Mutational analysis of an antibody Fv against a DUF3024 domain-containing protein

The binder covers a patch of strands and adjoining loops on a DUF3024 domain-containing protein from Actinomycetes, where exposed hydrophobic side chains lie among acidic and basic ones. All structures and outcomes described here are computed predictions rather than experimental measurements.

Target sequence: MAAIPELALRQIERWCAQRVPEHLQDRIRVECRPRGRAVTIVELRAPWSPQAGPDWSEQKIAQLRFDEFGIWSVWWADRNGKWLSYPDAPVASTPPALLAEIDRNPGGVFWG

Starting Fv: VH: EVTLKESGPALVKPTQTLTLTCTFSGFPFDTDEIDIGWIRQPPGKALEWLANIWWSDYKKYNPSLKNRLTISKDTSKNQVVLTMTNMDPVDTATYYCARWGNYRIDVWGQGTMVTVSS VL: DIQMTQSPSSLSASVGDRVTITCLASEDIIILVAWYQQKPGKAPKLLIYAASYLQSGVPSRFSGSGSGTDYTLTISSLQPEDFATYYCQQLPRYPLTFGGGTKVEIK

The predicted pose of the binder on its target:
């Protein structure tokens, strides 16, 4: 099984780093977490008050999957954390088209 | 072991509504990694895709058939149902149920011939 | 919509011949093409998917190749049981579309 190409991973990492304006980064962050042939994108939010404790909350935003054919796909998480697809989501040989789809956020499936 | 079986009428009159049922067995339908749908083939002609349904209840239809098609599923019965309204003699074809996954149709039903004539 | 232009529409060949069937996609389909064999009165049968991957149980005389918009199915040494009609199908874009088919006849 082919590993994620290094260039593709750098494209995803750069995209994640650019999601949140610098002045908001102490309250909101977007991280990518590669594991095997998938990259999970999560949004982290700082505690809403001092009484909520120090832990940041996490929300699954998307998962990019690189398959045995060298094709990327994009998946979203339902309220129970199950990864789902939708038929109009692009597939591509490199991540940018899928990253653009996440930004387009059709029907609010990624950021709702 | 994995099967798809089409059932429905062999003969339909013009303007009537066609309802076809695909009964599947031998695999779970509980992720969006596969989808089930319909393809038709007029006698001696090419294959034409009609509609697909996913486990999440997403649906896609061939736009050339506009609002004539409805696809639905009953997971408790392992069934996918296609309804096609306002049938015409040009709709005479063999109708196949099919399963998609990993960028291919890996399972086809045997097909059911539907003739549309007065 | 992605149109799949399949050629030739028919051909006649002898046992042992090398046969080549082509599909041209109207847009880049990034290797996401499948090839099916259909014998008279039967449902189609999957041969090749993702342009070049052989389905389990399909004889090795069948192969696929291509990229971008140009895709090819090859039968390296035609056998009598290969009399059939062959179809390509693109998978990345809805509506899903098939080529017009290639009827292969054995002399």
């Amino acid at each position: 099984m082919a590993a994620i190409p290094e260039l593709a991973l750098r494209q995803i990492e750069r995209w994640c780093a650019q999601r949140v304006p610098e002045h908001l980064q102490d309250r909101i962050r977007v991280e990518c977490r590669p594991r095997g042939r998938a990259v999970t994108i999560v949004e982290l939010r700082a505690p809403w008050s001092p009484q909520a404790g120090p832990d940041w909350s996490e929300q699954k935003i998307a998962q990019l999957r690189f398959d045995e054919f060298g094709i990327w796909s994009v998946w979203w998480a339902d309220r129970n954390g199950k990864w789902l697809s939708y038929p109009d989501a692009p597939v591509a040989s490199t991540p940018p088209a899928l990253l653009a789809e996440i930004d387009r956020n059709p029907g609010g499936v990624f950021w709702g | 072991e994995v099967t798809l079986k089409e059932s429905g009428p062999a003969l339909v009159k013009p303007t009537q509504t066609l309802t076809l049922t695909c009964t599947f067995s031998g695999f779970p339908f509980d992720t969006d990694e596969i989808d089930i749908g319909w393809i038709r083939q007029p006698p001696g002609k090419a294959l034409e895709w009609l509609a697909n349904i996913w486990w999440s209840d997403y649906k896609k239809y061939n736009p050339s058939l506009k609002n004539r098609l409805t696809i639905s599923k009953d997971t408790s019965k392992n069934q996918v149902v296609l309804t096609m309204t306002n049938m015409d003699p040009v709709d005479t074809a063999t109708y196949y149920c099919a399963r998609w996954g990993n960028y291919r149709i890996d399972v086809w039903g045997q097909g059911t011939m539907v003739t549309v004539s007065s | 919509d992605i149109q799949m232009t399949q050629s030739p529409s028919s051909l006649s060949a002898s046992v042992g011949d090398r046969v080549t069937i082509t599909c041209l996609a109207s847009e880049d389909i990034i290797i996401l093409v499948a090839w099916y064999q259909q014998k008279p009165g039967k449902a189609p049968k999957l041969l090749i998917y993702a342009a070049s991957y052989l389905q389990s149980g399909v004889p090795s005389r069948f192969s696929g190749s291509g990229s971008g918009t140009d895709y090819t199915l090859t039968i390296s040494s035609l056998q009598p049981e290969d009399f059939a009609t062959y179809y390509c199908q693109q998978l990345p874009r809805y509506p899903l579309t098939f080529g017009g088919g290639t009827k292969v006849e054995i002399k």

Numbering runs sequentially along each chain and follows no antibody scheme. Binder residues are marked VH or VL, and unmarked residues belong to the target. In the starting model, VH covers Trp75 and much of the stretch from Lys82 to Asp88, with salt bridges from VH Glu33 to Arg65 and from VH Lys60 to Asp88. VL covers Phe69, Ile71, Val91 and Ala92. Each step is compared with the baseline, the best design up to that point.

Step 1 puts isoleucine in place of VL Tyr53 in CDR-L2, and is predicted to be deleterious. Both side chains rest against target Phe69, but a short, branched one may cover that ring less well than tyrosine does. Across the interface, VH Tyr58 also loses contact with Tyr86. The tyrosine stays.

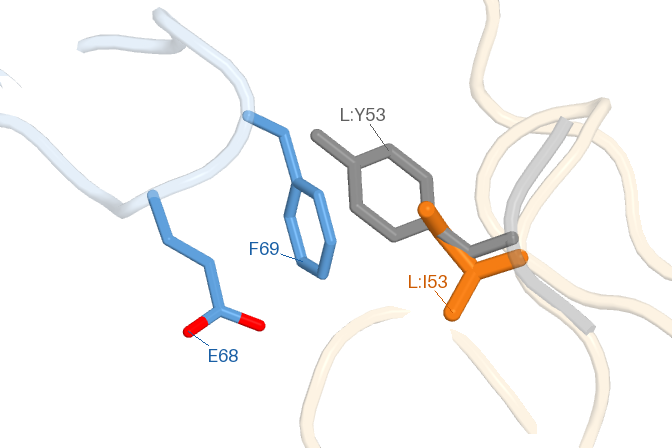
Isoleucine (orange) in place of VL Tyr53 (gray), with target Glu68 and Phe69 in blue. These views use one predicted model apiece and draw its polar contacts as dashes; the text goes by what most predictions agree on, which may be fewer bonds.

Step 2, isoleucine in place of the framework residue VL Tyr49, is predicted to be neutral. Contact with Phe69 persists, suggesting that this position does not need a ring. VH Tyr58 again parts from Tyr86, so that loss is unlikely to explain step 1. The baseline is unchanged.

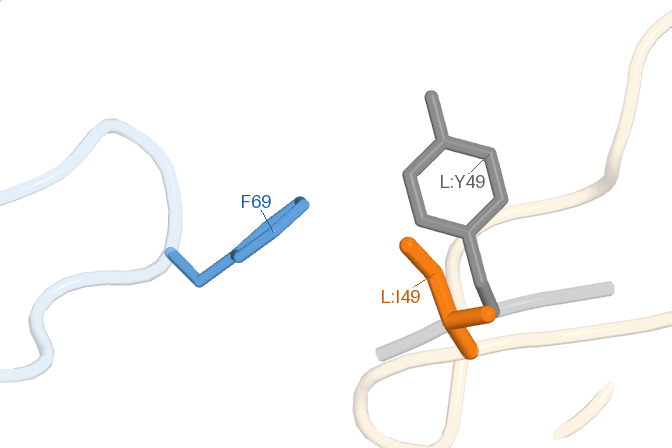
Isoleucine in place of VL Tyr49, beside target Phe69.

Step 3 combines phenylalanine in place of VH Tyr58 in CDR-H2 with valine in place of both VL Leu32 in CDR-L1 and VL Tyr94 in CDR-L3. Computed binding goes down, and none is kept. VH Phe58 retains Pro87 but loses Tyr86. VL Val32 only grazes Ile71, which the leucine covered, and VL Val94 trades Pro87 for a faint contact with Asp88. Ile71 gains VH Tyr103 and VL Ile31 as partners while losing VL Ile30. Thinner hydrophobic contact is a plausible cause, though no single mutation can be blamed.

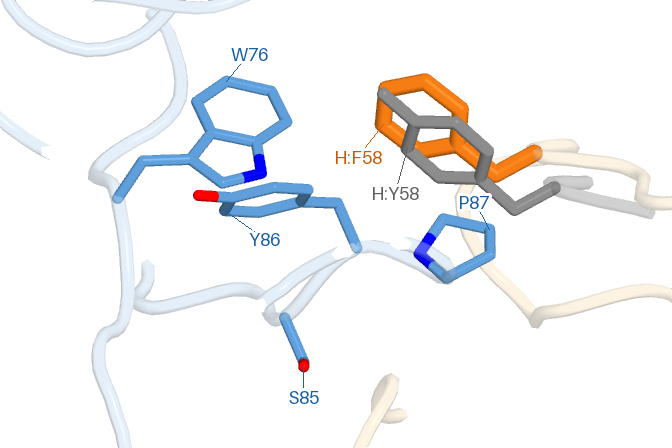
Phenylalanine in place of VH Tyr58, with target Trp76, Ser85, Tyr86 and Pro87.

In step 4, aspartate in place of VL Ser52 and arginine in place of VL Tyr53 are together predicted to be harmless. VL position 52 has no stable target contact either way. VL Arg53 lies against Phe69 and hydrogen-bonds to the backbone of Glu68, so its long chain and polar tip may replace tyrosine in a way that isoleucine cannot. With no gain, the pair is set aside.

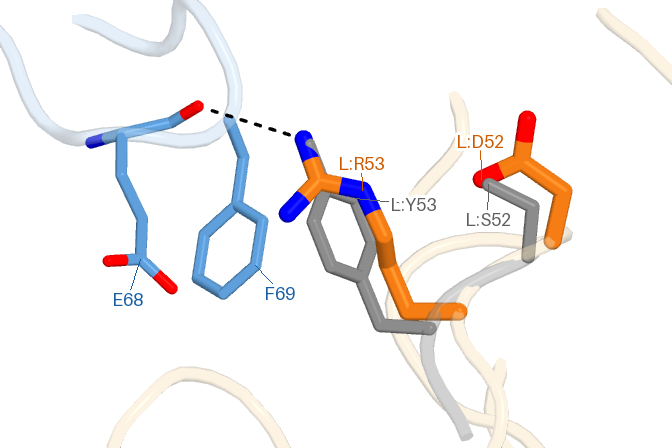
Arginine in place of VL Tyr53 and aspartate in place of VL Ser52, with target Glu68 and Phe69.

Step 5 introduces aspartate in place of VH Thr31 in CDR-H1 and glutamine in place of VH Tyr58, and is expected to enhance affinity. VH Gln58 keeps the contacts with Tyr86 and Pro87 and adds a hydrogen bond to the Ser85 backbone. VH Asp31 brushes the oppositely charged Lys82, whereas threonine had no lasting contact, and neighboring VH Asp32 now meets Trp75. Either mutation could be responsible, and both enter the baseline.

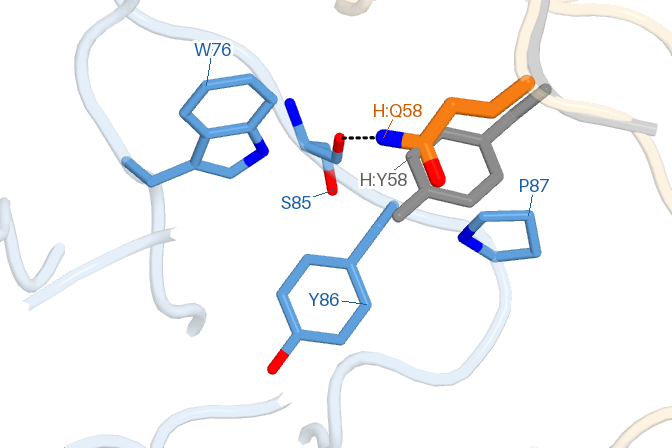
Glutamine in place of VH Tyr58, with target Trp76, Ser85, Tyr86 and Pro87.

With isoleucine in place of VH Gly101 in CDR-H3, step 6 leaves computed binding about level. Neither residue engages the target consistently, so the added bulk seems to contribute nothing, and VH Asp32 loses packing against Ser85 at no evident cost. Glycine is retained.

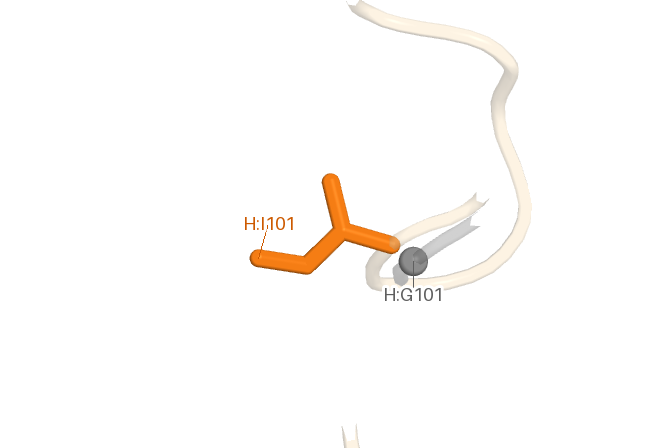
Isoleucine in place of VH Gly101, with no target residue near enough to be shown.

Step 7 places glutamate at VH Trp55 in CDR-H2, methionine at VH Gln58 and leucine at VL Ile30 in CDR-L1. The calculation disfavors the set, which is dropped. The tryptophan spanned Lys82 and Leu84, while glutamate hardly reaches Lys82, suggesting that a complementary charge is a poor substitute for a broad ring. Methionine keeps Tyr86 and Pro87 but lacks the Ser85 hydrogen bond, and leucine gives up Ile71. VH Asp32 also loses packing with Trp75 and Ser85. Any of these losses may contribute.

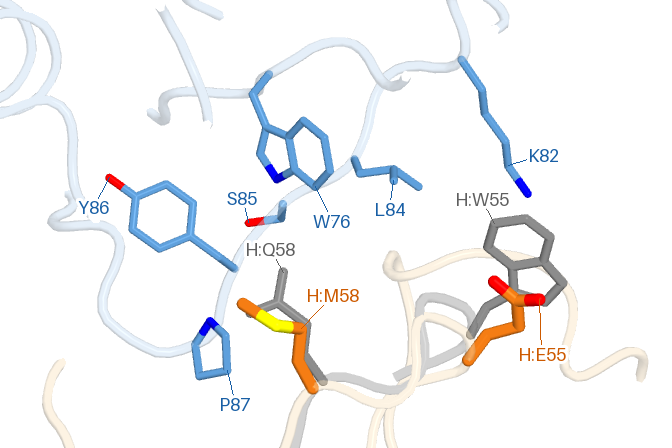
Methionine in place of VH Gln58 and glutamate in place of VH Trp55, with target Trp76, Lys82 and Leu84 through Pro87.

Glutamate in place of VH Asn102 in CDR-H3, step 8, is predicted to be harmful. It meets Phe69 more fully than asparagine does, but brings a negative charge close to Asp67 and Glu68, and repulsion probably outweighs the added contact. VH Asp32 also loses Trp75, Leu84 and its hydrogen bond to the Ser85 backbone. Asparagine remains.

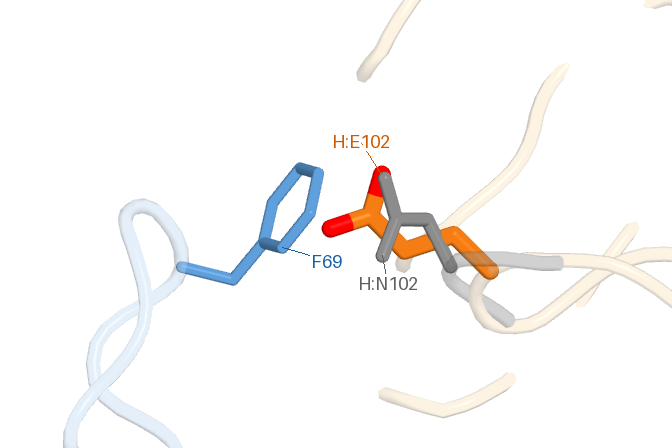
Glutamate in place of VH Asn102, beside target Phe69.

Step 9, alanine in place of VH Gln58, is predicted to be neutral and is not adopted. Alanine still touches Pro87, but loses Tyr86 and the Ser85 hydrogen bond. That bond therefore appears dispensable, which cautions against crediting it with the gain in step 5.

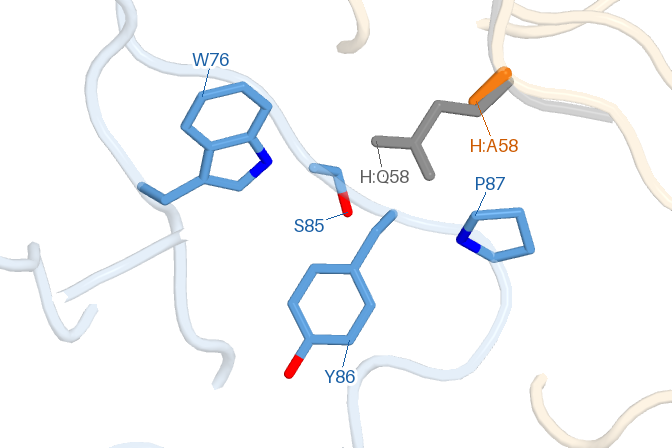
Alanine in place of VH Gln58, with target Trp76, Ser85, Tyr86 and Pro87.

In step 10, leucine in place of VH Asp32 is expected to reduce affinity. Leucine maintains contact with Trp75 and Leu84 but loses Ser85, including the backbone hydrogen bond, which a hydrocarbon side chain cannot accept. Nearby, VH Asp30 and VH Trp55 disengage from Lys82, and VH Ser56 from Leu84. The aspartate, which is kept, may help seat both CDR-H1 and CDR-H2.

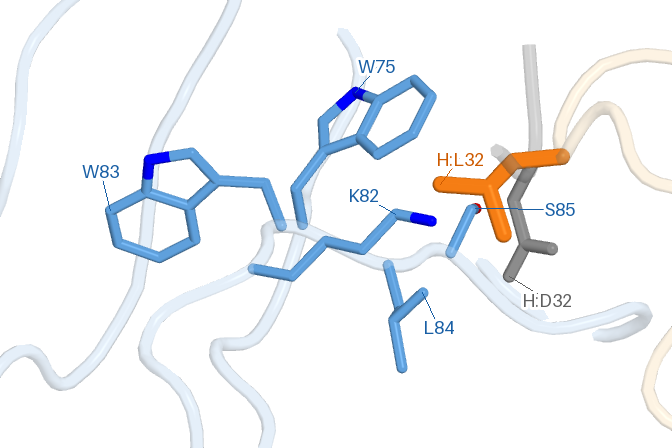
Leucine in place of VH Asp32, with target Trp75 and Lys82 through Ser85.

Step 11 has tryptophan in place of VH Asp31, tyrosine in place of VH Gln58 and leucine in place of VL Ile30. Computed binding goes down sharply, and the baseline stands. Tryptophan leans on Lys82 but removes the negative charge near it, and leucine again loses Ile71. VH Tyr58 contacts only Pro87, and neither it nor VH Asp32 bonds to the Ser85 backbone. Losing both bonds may matter more than losing one, but the mutations are not separated.

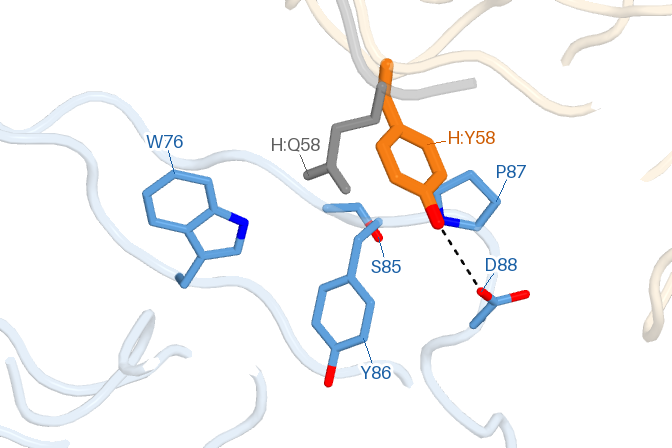
Tyrosine in place of VH Gln58, with target Trp76 and Ser85 through Asp88.

Step 12 pairs methionine in place of VH Gln58 with valine in place of VL Ile31 in CDR-L1, and is predicted to be strongly deleterious. Methionine again forfeits the Ser85 bond, valine loses a marginal contact with Phe69, and VH Asp32 separates from Trp75. Since alanine is tolerated at VH position 58, these changes do not readily explain so large an effect. Neither mutation is kept.

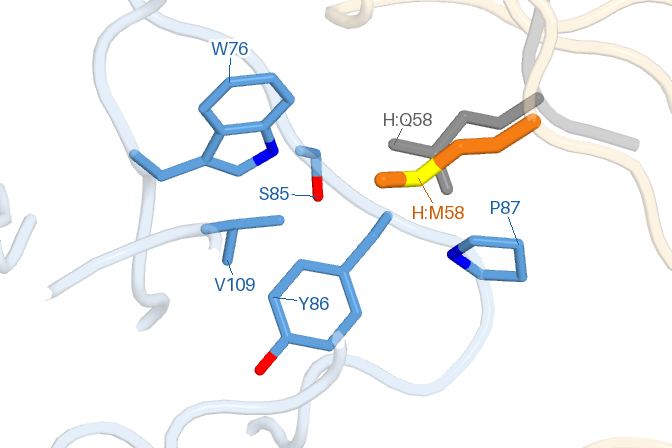
Methionine in place of VH Gln58, with target Trp76, Ser85 through Pro87, and Val109.

Valine in place of VL Pro92 in CDR-L3, step 13, is predicted to be beneficial and joins the baseline. Both residues only skim Val91, and VH Tyr103 loses its hydrogen bond to Asp67, so the contacts do not account for the gain. Removing proline's backbone constraint may let the loop settle more favorably.

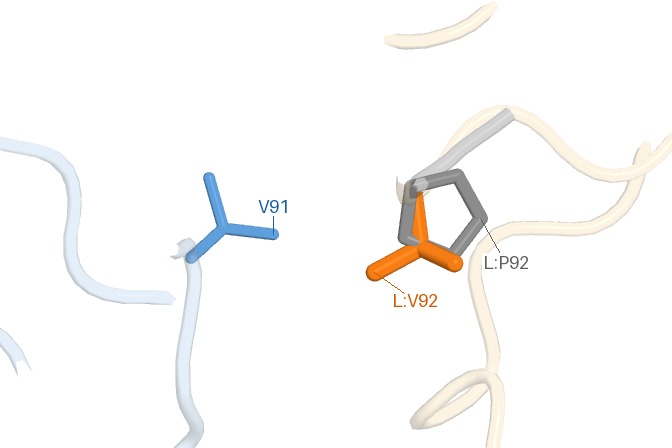
Valine in place of VL Pro92, beside target Val91.

Step 14 brings aspartate in place of VH Glu33 in CDR-H1, leucine in place of VH Tyr103 in CDR-H3 and valine in place of VL Tyr49. It is strongly disfavored by the calculation and is discarded. VH Asp33 preserves the Arg65 salt bridge, and VL Val49 still meets Phe69. VH Leu103, however, contacts Ile71 instead of spanning Phe69 and Val91. Ile71 also passes from VL Ile30 to VL Ile31, and VL Tyr53 loses a hydrogen bond to the Glu68 backbone. Removing two rings from around Phe69 may be the main cost, although neither change is isolated here.

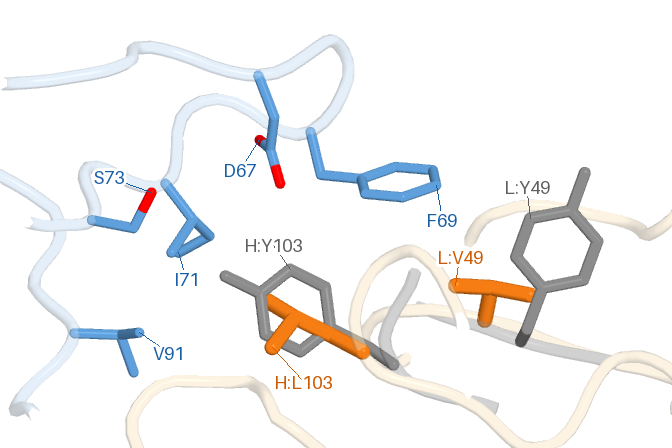
Leucine in place of VH Tyr103 and valine in place of VL Tyr49, with target Asp67, Phe69, Ile71, Ser73 and Val91.

Step 15 sets leucine in place of VL Ile30, glutamate in place of VL Gln55 in CDR-L2 and asparagine in place of VL Leu91 in CDR-L3. Computed binding goes up, and all three are carried forward. VL Leu30 keeps Val91 and Ala92 but not Ile71, the other two positions have no persistent target contact before or after, and VL Tyr94 loses Pro87. The contacts leave this gain unexplained. VL Leu30, also present in steps 7 and 11, is evidently compatible with a favored design.

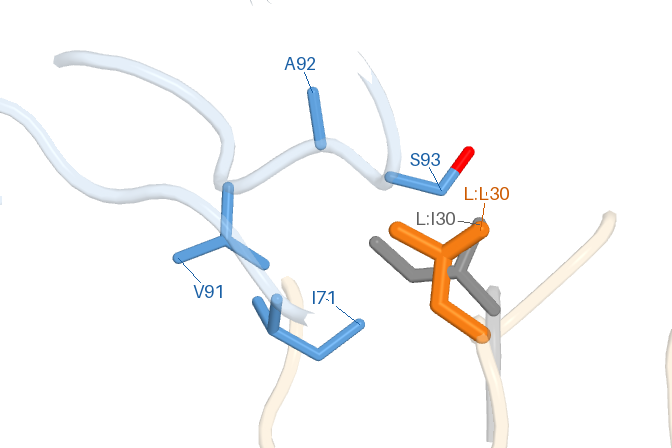
Leucine in place of VL Ile30, with target Ile71, Val91, Ala92 and Ser93.

In step 16, isoleucine in place of VH Ser56 in CDR-H2 is expected to reduce affinity greatly. Both residues contact Leu84, but nearby VH Gln58 loses its Ser85 hydrogen bond. Step 9 suggests that this loss alone is too small a cause, so the bulkier side chain may be crowding the loop against the target. Serine is retained.

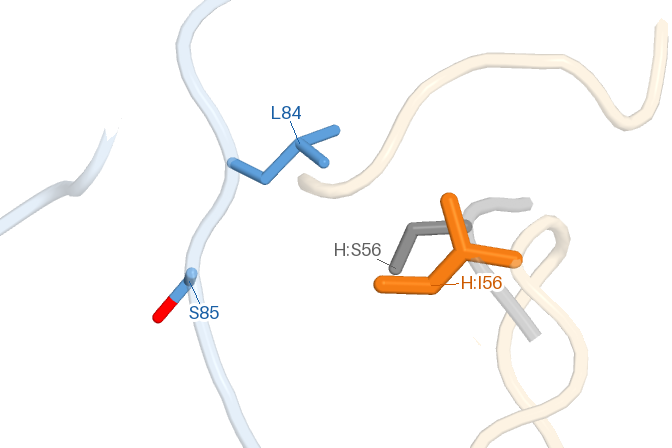
Isoleucine in place of VH Ser56, with target Leu84 and Ser85.

The best design overall is the baseline from step 15, carrying VH Asp31 and Gln58 together with VL Leu30, Glu55, Asn91 and Val92. Its predicted binding is far better than that of the starting Fv, and its interface is modelled with confidence.

Final Fv: VH: EVTLKESGPALVKPTQTLTLTCTFSGFPFDDDEIDIGWIRQPPGKALEWLANIWWSDQKKYNPSLKNRLTISKDTSKNQVVLTMTNMDPVDTATYYCARWGNYRIDVWGQGTMVTVSS VL: DIQMTQSPSSLSASVGDRVTITCLASEDILILVAWYQQKPGKAPKLLIYAASYLESGVPSRFSGSGSGTDYTLTISSLQPEDFATYYCQQNVRYPLTFGGGTKVEIK

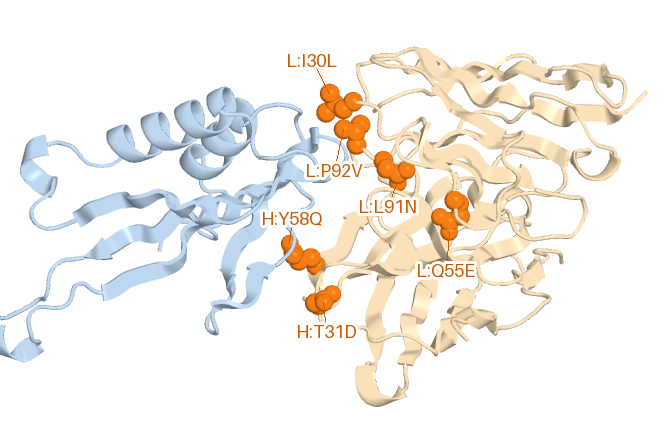
The final complex, with the target in pale blue, the binder in pale orange and the side chains that differ from the start as orange spheres.

Along the target's Lys82 to Asp88 stretch, the predictions favor a mix of backbone hydrogen bonding and aromatic cover. Single mutations support aspartate at VH 32, bonded to Ser85, and a small serine at VH 56 against Leu84. The favored design also has VH Trp55 across Lys82 and Leu84, aspartate at VH 31, and glutamine at VH 58, where alanine does about as well. VH Asp30 at Lys82, VH Trp54 at Pro87 and the salt bridges of VH Glu33 and VH Lys60 complete this side, though none is tested alone.

Around Phe69, the predictions favor tyrosine or possibly arginine at VL 53 and, less directly, tyrosine at VH 103, while VL 49 accepts isoleucine. Ile71, Val91 and Ala92 are matched by aliphatic side chains at VL 30, 32 and 92, with valine preferred to proline at the last. The clearest things to avoid are a negative charge at VH 102 beside Asp67 and Glu68, branched hydrophobic replacements at VH 32, VH 56 or VL 53, and combinations that strip aromatic contact from Phe69 or Leu84.